The target was a PIN domain nuclease from a Candidatus Bathyarchaeota archaeon.

Target sequence: MERIVVDASVVVKWFVPEKDAGKALELRDLYVRGDIELLSPTLLYYEVLNALRYHPYYRLTEMQLLRIVKTLKDMQITVEPTAETWLNAFKLSLSEDTSVYDAVYMAMALSFDGKLITSDKRLVKKLGGKLRRRVQLLETSNL

Starting minibinder sequence: MRRRGERLTREEVEEIVRSRREEIREATGGELRRMMSDLARQAEDPVDGWLIEFEFSLRVRAER

Structure prediction before any mutation:
């Protein structure tokens, strides 16, 4: 079973009707069927909430937000990073000139010998060739 | 009877999703996308359509 790390840019598309959500729903469907394993650092909760807080098109009710958080918790896809993963995230942050927040998703993907799928084009464009094989843009990925 | 143009309440969306349990279980990503888009267009709050369908899909998954 393939292990895939996802970040908030992907996860938000599962909960709000964005126009470009089709690939995110395909990925979600694979998870729902049990064809893939999804993983994320616990940071995901904060980043999803922050993305929803600043969402350009939707202002969610308290009830909707509670349901989103409960759904994420029930999926049990988040893992607390180890000290080694945090150290590797810091190293990646320096080498790829990106935030530690972005780097922890990459470090987690590497620690599980998996890949990161993201909808953040800016992040993918920054990466050197070695990491580019492990970090895929959602919209162009083959699922 | 629901007339064209009238928006669905959260409870009505929940019932539609429940009545389509087998369709949701068997749906491809494209079919699911169409269903979610249709529900979002009909719901008073389009986020409710997406949440209810996702929650139901996860519940069906957990039953396996």
């Amino acid at each position: 079973m393939e292990r895939i790390v996802v970040d908030a840019s992907v996860v938000v598309k599962w909960f709000v009707p964005e126009k470009d959500a089709g690939k995110a729903l395909e990925l979600r469907d694979l998870y729902v069927r049990g064809d893939i394993e999804l993983l994320s650092p616990t940071l995901l909760y904060y980043e999803v909430l922050n993305a929803l807080r600043y969402h350009p098109y939707y202002r969610l009710t308290e009830m909707q937000l509670l349901r989103i958080v409960k759904t994420l918790k029930d999926m049990q896809i988040t893992v607390e990073p180890t000290a080694e993963t945090w150290l590797n995230a810091f190293k990646l942050s320096l080498s790829e000139d990106t935030s530690v927040y972005d780097a922890v998703y990459m470090a987690m993907a590497l620690s599980f010998d998996g890949k990161l799928i993201t909808s953040d084009k800016r992040l993918v464009k920054k990466l050197g060739g070695k990491l580019r094989r492990r970090v895929q843009l959602l919209e162009t990925s083959n699922l | 009877m629901r007339r064209r143009g009238e928006r669905l309440t959260r409870e009505e969306v929940e019932e539609i999703v429940r009545s389509r349990r087998e369709e949701i279980r068997e749906a491809t990503g494209g079919e699911l996308r169409r269903m979610m888009s249709d529900l979002a267009r009909q719901a008073e709050d389009p986020v409710d359509g997406w949440l209810i369908e996702f929650e139901f899909s996860l519940r069906v998954r957990a039953e396996r």

All structures and outcomes described here were predicted by computation, and none was measured in an experiment.

The first variant carried W50Y in helix 3 of the binder, where tryptophan lay against target F15, V16, P17, A21 and L25. With tyrosine in place, predicted binding was far weaker than for the starting design, which remained the template for further substitutions. No reliable bound arrangement emerged, perhaps because the smaller, more polar ring could not cover this hydrophobic patch.

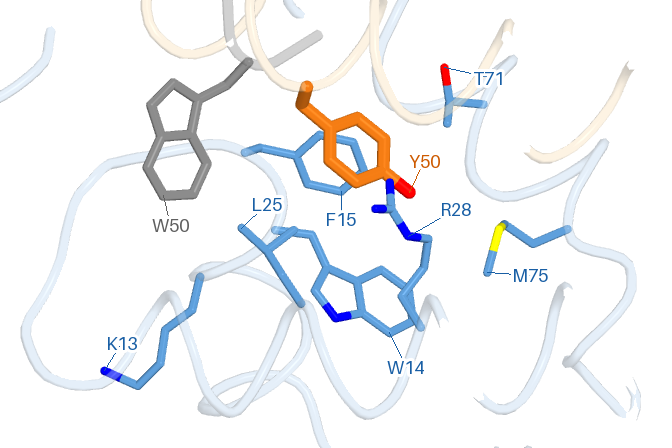
W50Y is shown with the old side chain in gray, the new one in orange and target residues, including W14, F15 and L25, in blue. Dashes in these pictures mark polar contacts in a single prediction; the discussion ignores those that don't recur across predictions.

R61T shortened a helix 3 arginine that touched target Y31 and V32 and hydrogen-bonded to their backbone. The variant was predicted to bind about equally well, and the template kept R61. Threonine retained only the V32 contact, suggesting that those hydrogen bonds contributed little.

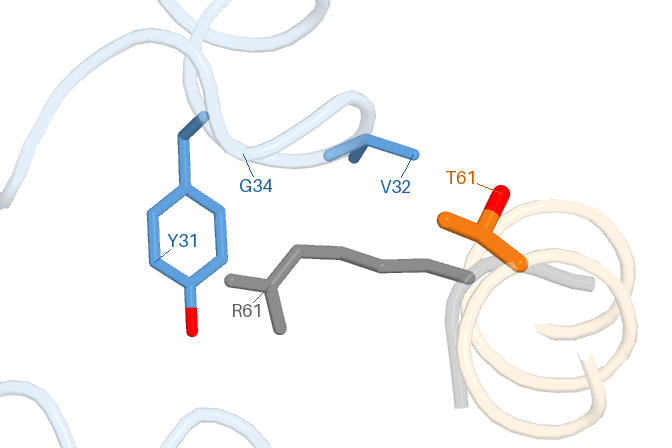
R61T is shown beside target Y31, V32 and G34.

D45Y replaced a binder loop aspartate that hydrogen-bonded to target Q64. When it was applied, the modelled association weakened greatly. The binder could not be placed with confidence; a bulky ring may have been a poor substitute for a compact hydrogen-bond acceptor.

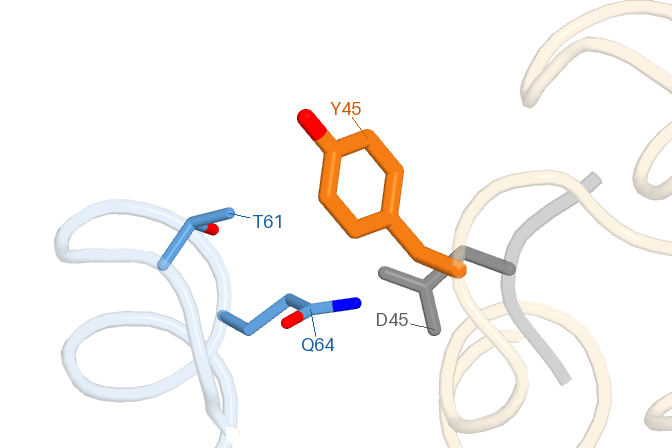
D45Y is shown with target T61 and Q64.

S57D introduced a charge in helix 3, where serine rested against target V32. With aspartate in place, computed binding was far weaker than for the template. No dependable complex resulted, possibly reflecting the cost of stripping water from a carboxylate beside a nonpolar side chain.

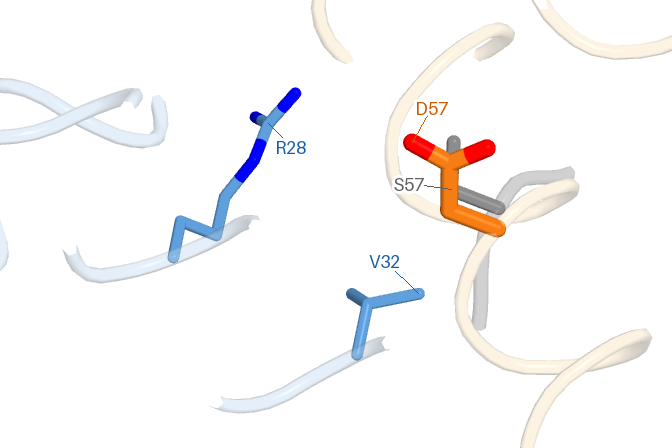
S57D is shown near target R28 and V32.

D45R reversed the charge of the binder loop residue that bonded to target Q64. This variant was expected to bind much worse. Its placement was uncertain, as with tyrosine, suggesting that the position needed the short reach or negative charge of aspartate.

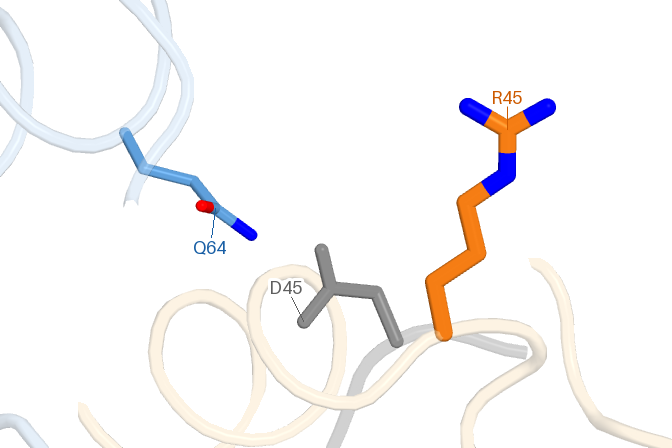
D45R, overlaid on the earlier design's pose, is shown with target Q64.

S37F put an aromatic ring in helix 2, at a serine with no consistent target contact. With this substitution, predicted binding strengthened greatly, and the variant became the template. F37 settled against target A21 and L25, probably extending the hydrophobic area already covered by binder W50.

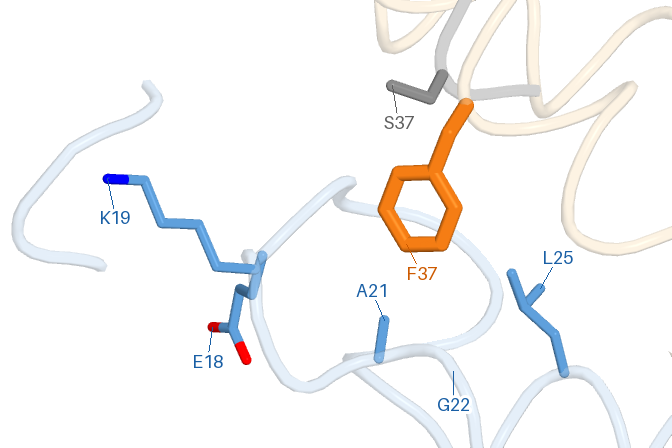
S37F is shown among target E18, K19, A21, G22 and L25.

G29S added a side chain to a helix 2 glycine that only grazed target D29 and R33. With serine in place, modelled binding was weaker than for the template. S29 touched target E26 and hydrogen-bonded to D29, but other contacts shifted: binder F37 left target L25, and the backbone of binder A27 lost its bond to target R33. The gains apparently did not cover the losses.

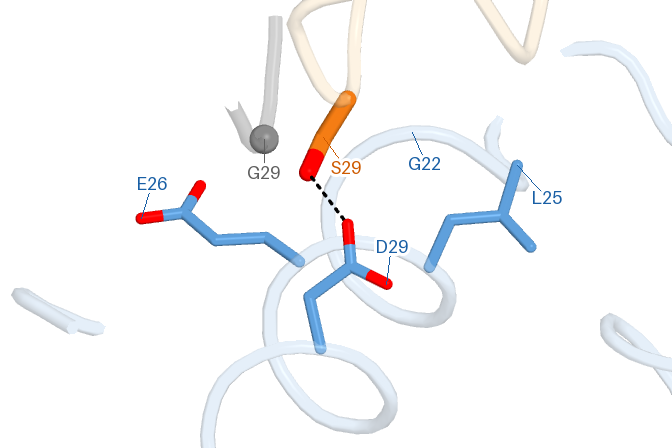
G29S is shown facing target G22, L25, E26 and D29.

R33A trimmed the binder's own R33, which lay across target G22 and L25 from helix 2 and formed a salt bridge with E26. The variant was predicted to bind better, and R33A joined S37F in the template. A33 touched target A21, binder L32 reached target L25, and binder F37 moved from L25 to target P17 and E18. The small side chain may have let the helix seat more snugly, outweighing the lost salt bridge.

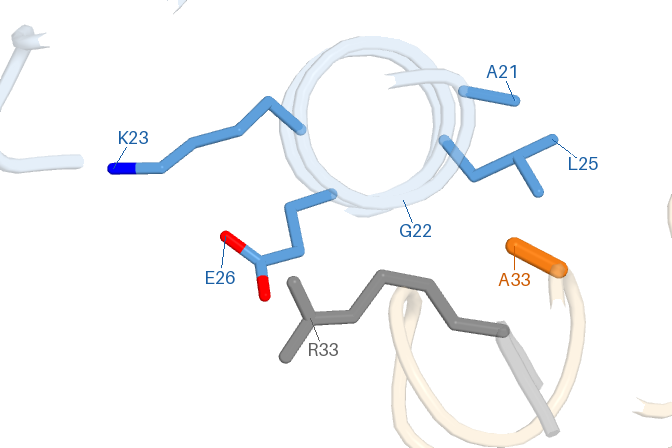
Binder R33A is shown with target A21, G22, L25 and E26.

V47Y enlarged a helix 3 valine that nestled among target Y58, L60 and Q64. When it was applied, computed binding weakened sharply. No trustworthy binding geometry was found, and the ring was probably too large for the space.

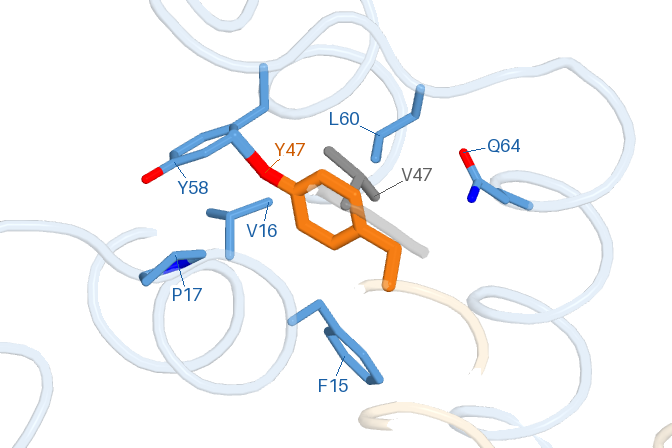
V47Y is shown amid target residues including F15, Y58, L60 and Q64.

G29H replaced the helix 2 glycine, which now brushed target G22, L25, E26 and D29. With histidine in place, predicted binding was stronger than for the template, and the substitution was carried forward. H29 packed against all four residues and hydrogen-bonded to D29. Its ring seemed to suit this mixed surface by offering both a flat face and a polar edge.

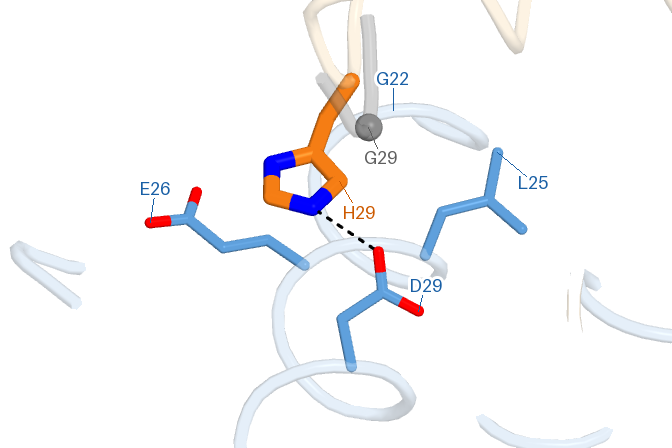
G29H is shown against target G22, L25, E26 and D29.

H29S exchanged that histidine, with its broad packing and its bond to target D29, for serine. The variant was expected to bind far worse. S29 made no lasting contact, and the binder shifted: its L32 and A33 lost contacts, while its R10 paired with target D74. Histidine had probably helped to anchor helix 2.

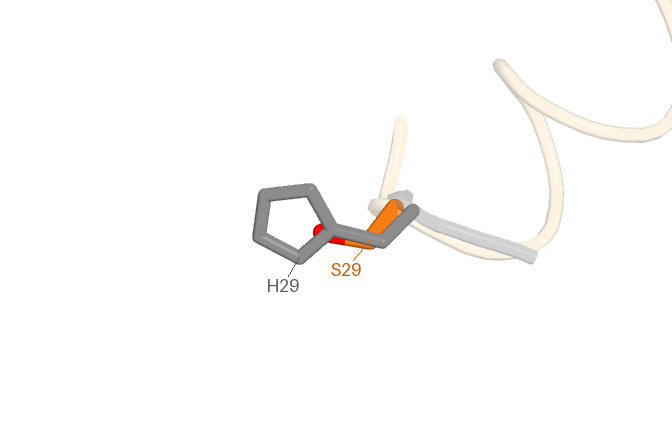
H29S is shown with the old binder overlaid on the new pose and no target residue near enough to draw.

R61K altered a binder arginine that by now formed a salt bridge with target D29, close to the positive target residues R28 and R33. With this substitution, modelled binding weakened greatly. Lysine went to target Y31 and V32 instead, and binder H29 lost target G22 and L25. The salt bridge, absent when threonine was tried, may have made arginine important in this template.

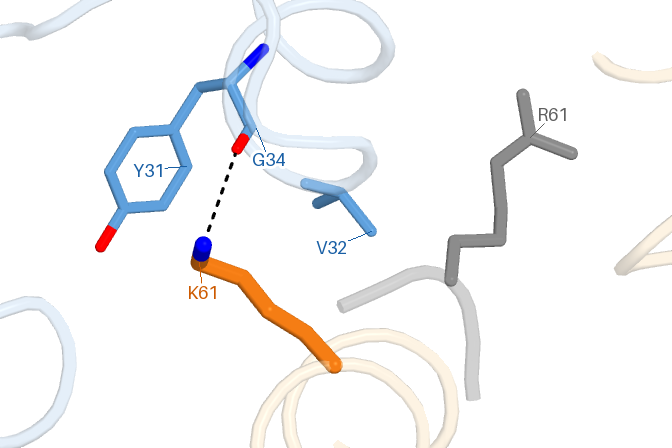
R61K is shown near target Y31, V32 and G34, with the old binder overlaid on the new pose.

L51F enlarged a helix 3 leucine that fitted against target F15, Q64 and I68. With phenylalanine in place, computed binding was far weaker than for the template. The ring kept F15 and I68 and reached target R67 and T71, but binder H29 and A33 lost packing. Extra bulk here may have levered helix 2 out of position.

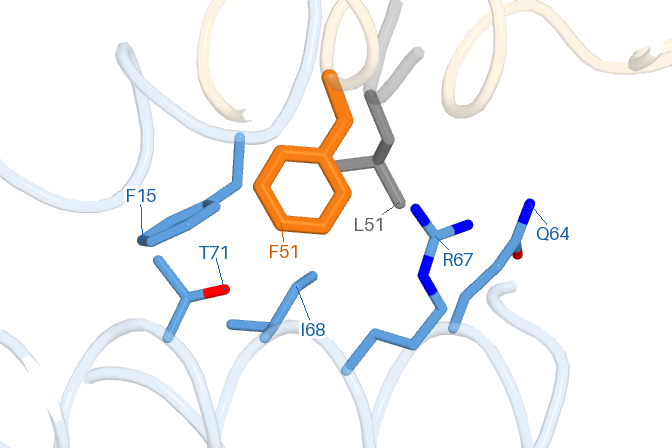
L51F is shown among target F15, Q64, R67, I68 and T71.

R25A removed a helix 1 arginine that had no persistent contact with the target. The variant was predicted to bind worse. Alanine made no such contact either, so the interface offered no explanation.

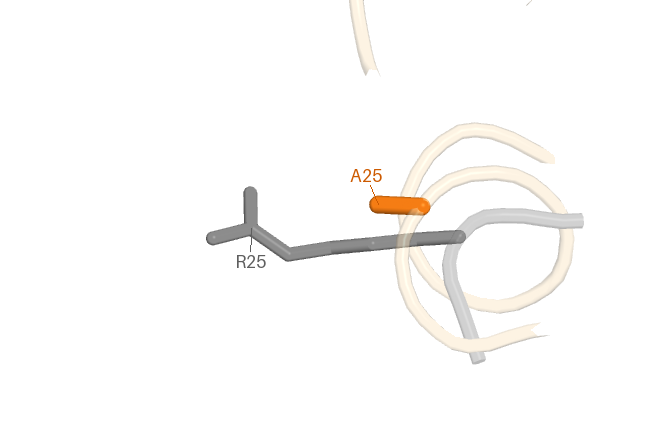
R25A is shown with no target residue near enough to draw.

R10A removed a positive charge in helix 1 that sat near the likewise positive target R67. When it was applied, predicted binding weakened greatly. A10 had no stable target partner. Relieving repulsion would ordinarily help, and the contacts did not account for the result.

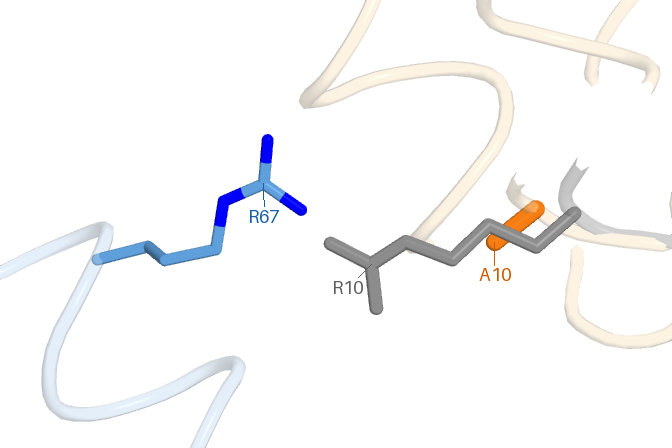
R10A is shown with target R67.

H29Q put a flexible amide in place of the binder histidine spanning target G22, L25, E26 and D29. With glutamine there, modelled binding was far weaker than for the template. Q29 still touched E26 and D29 but lost G22, L25 and the hydrogen bond. As with serine, polarity without the ring appeared insufficient.

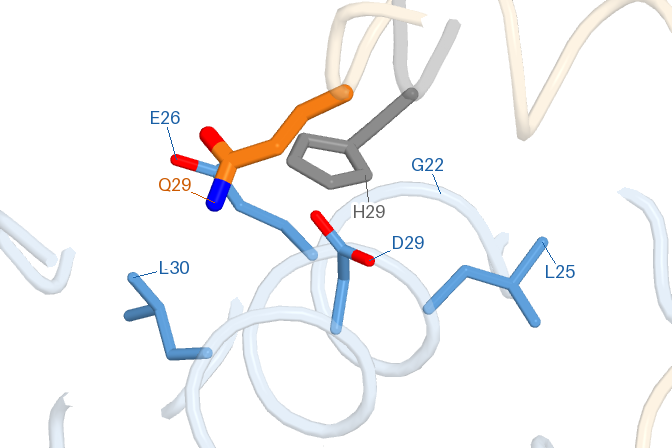
H29Q is shown beside target G22, L25, E26, D29 and L30.

D48Y replaced a helix 3 aspartate that hydrogen-bonded to target Q64. The variant was expected to bind much worse. Tyrosine found no regular contact, so it likely sacrificed a useful polar interaction for nothing in return.

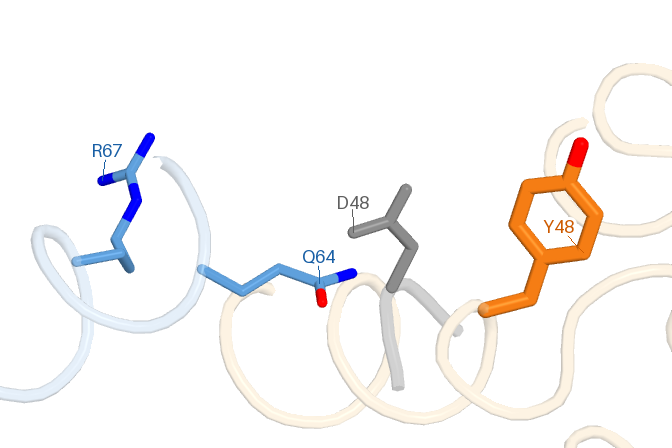
D48Y is shown near target Q64 and R67.

W50V shrank the binder tryptophan that now covered target F15, V16, P17 and A21 and hydrogen-bonded to the backbone of W14. With this substitution, computed binding weakened severely. Valine reached only F15 and P17, and binder H29 lost its bond to target D29. Together with W50Y, this suggested a need for the full indole ring.

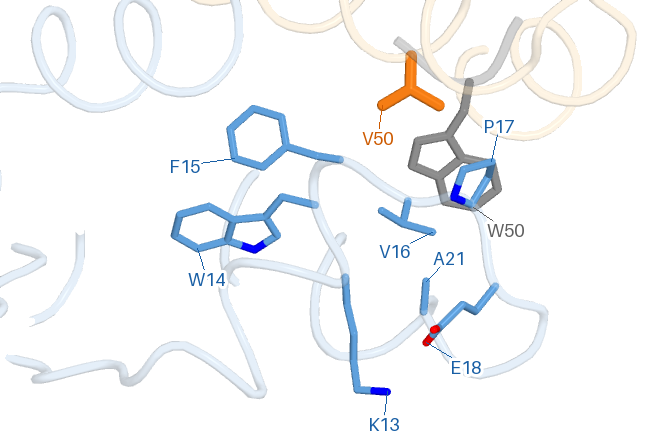
W50V is shown with target residues including W14, F15, V16, P17 and A21.

R10D reversed the charge of the binder arginine near target R67. With aspartate in place, predicted binding was far weaker than for the template. Despite the prospect of a salt bridge, no convincing complex emerged. Given the result with alanine, R10 may have served the binder's own structure, although the contacts did not establish this.

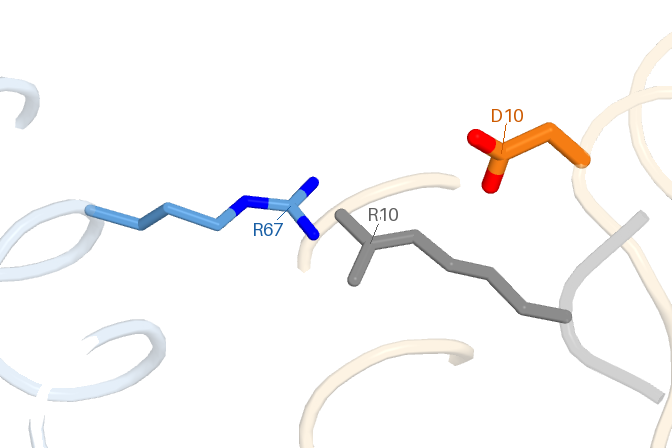
R10D, overlaid on the earlier design's pose, is shown with target R67.

The best design combined G29H, R33A and S37F. Its interface was modelled with confidence, and it was predicted to bind far better than the starting design.

Final sequence: MRRRGERLTREEVEEIVRSRREEIREATHGELARMMFDLARQAEDPVDGWLIEFEFSLRVRAER

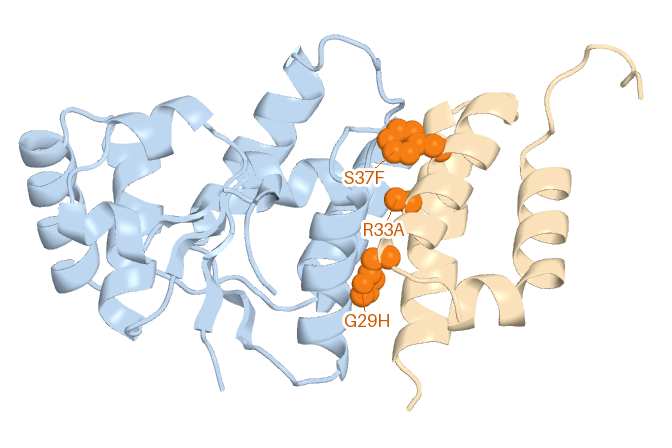
The final complex is shown with the target in pale blue, the binder in pale orange and the substituted side chains as orange spheres.

The predictions favored a binder with a closely fitted hydrophobic face on helix 3: tryptophan at 50 over the target patch around F15 and P17, and aliphatic valine and leucine at 47 and 51. Binder F54, never varied, extended this face to target W14, L25 and R28. At the margins, the predictions favored aspartates at 45 and 48 for target Q64, serine over aspartate at 57, and arginine at 61 once it paired with target D29.

The predicted gains all came from helix 2: phenylalanine at 37 against target P17 and E18, a small alanine at 33 against target A21, and histidine at 29 to combine packing with a hydrogen bond to target D29. The predictions disfavored smaller residues at binder position 50, aromatic bulk at 45, 47, 48 or 51, arginine at 45, and serine or glutamine at 29. They also favored keeping binder R10 and R25, whose value was not evident from their contacts.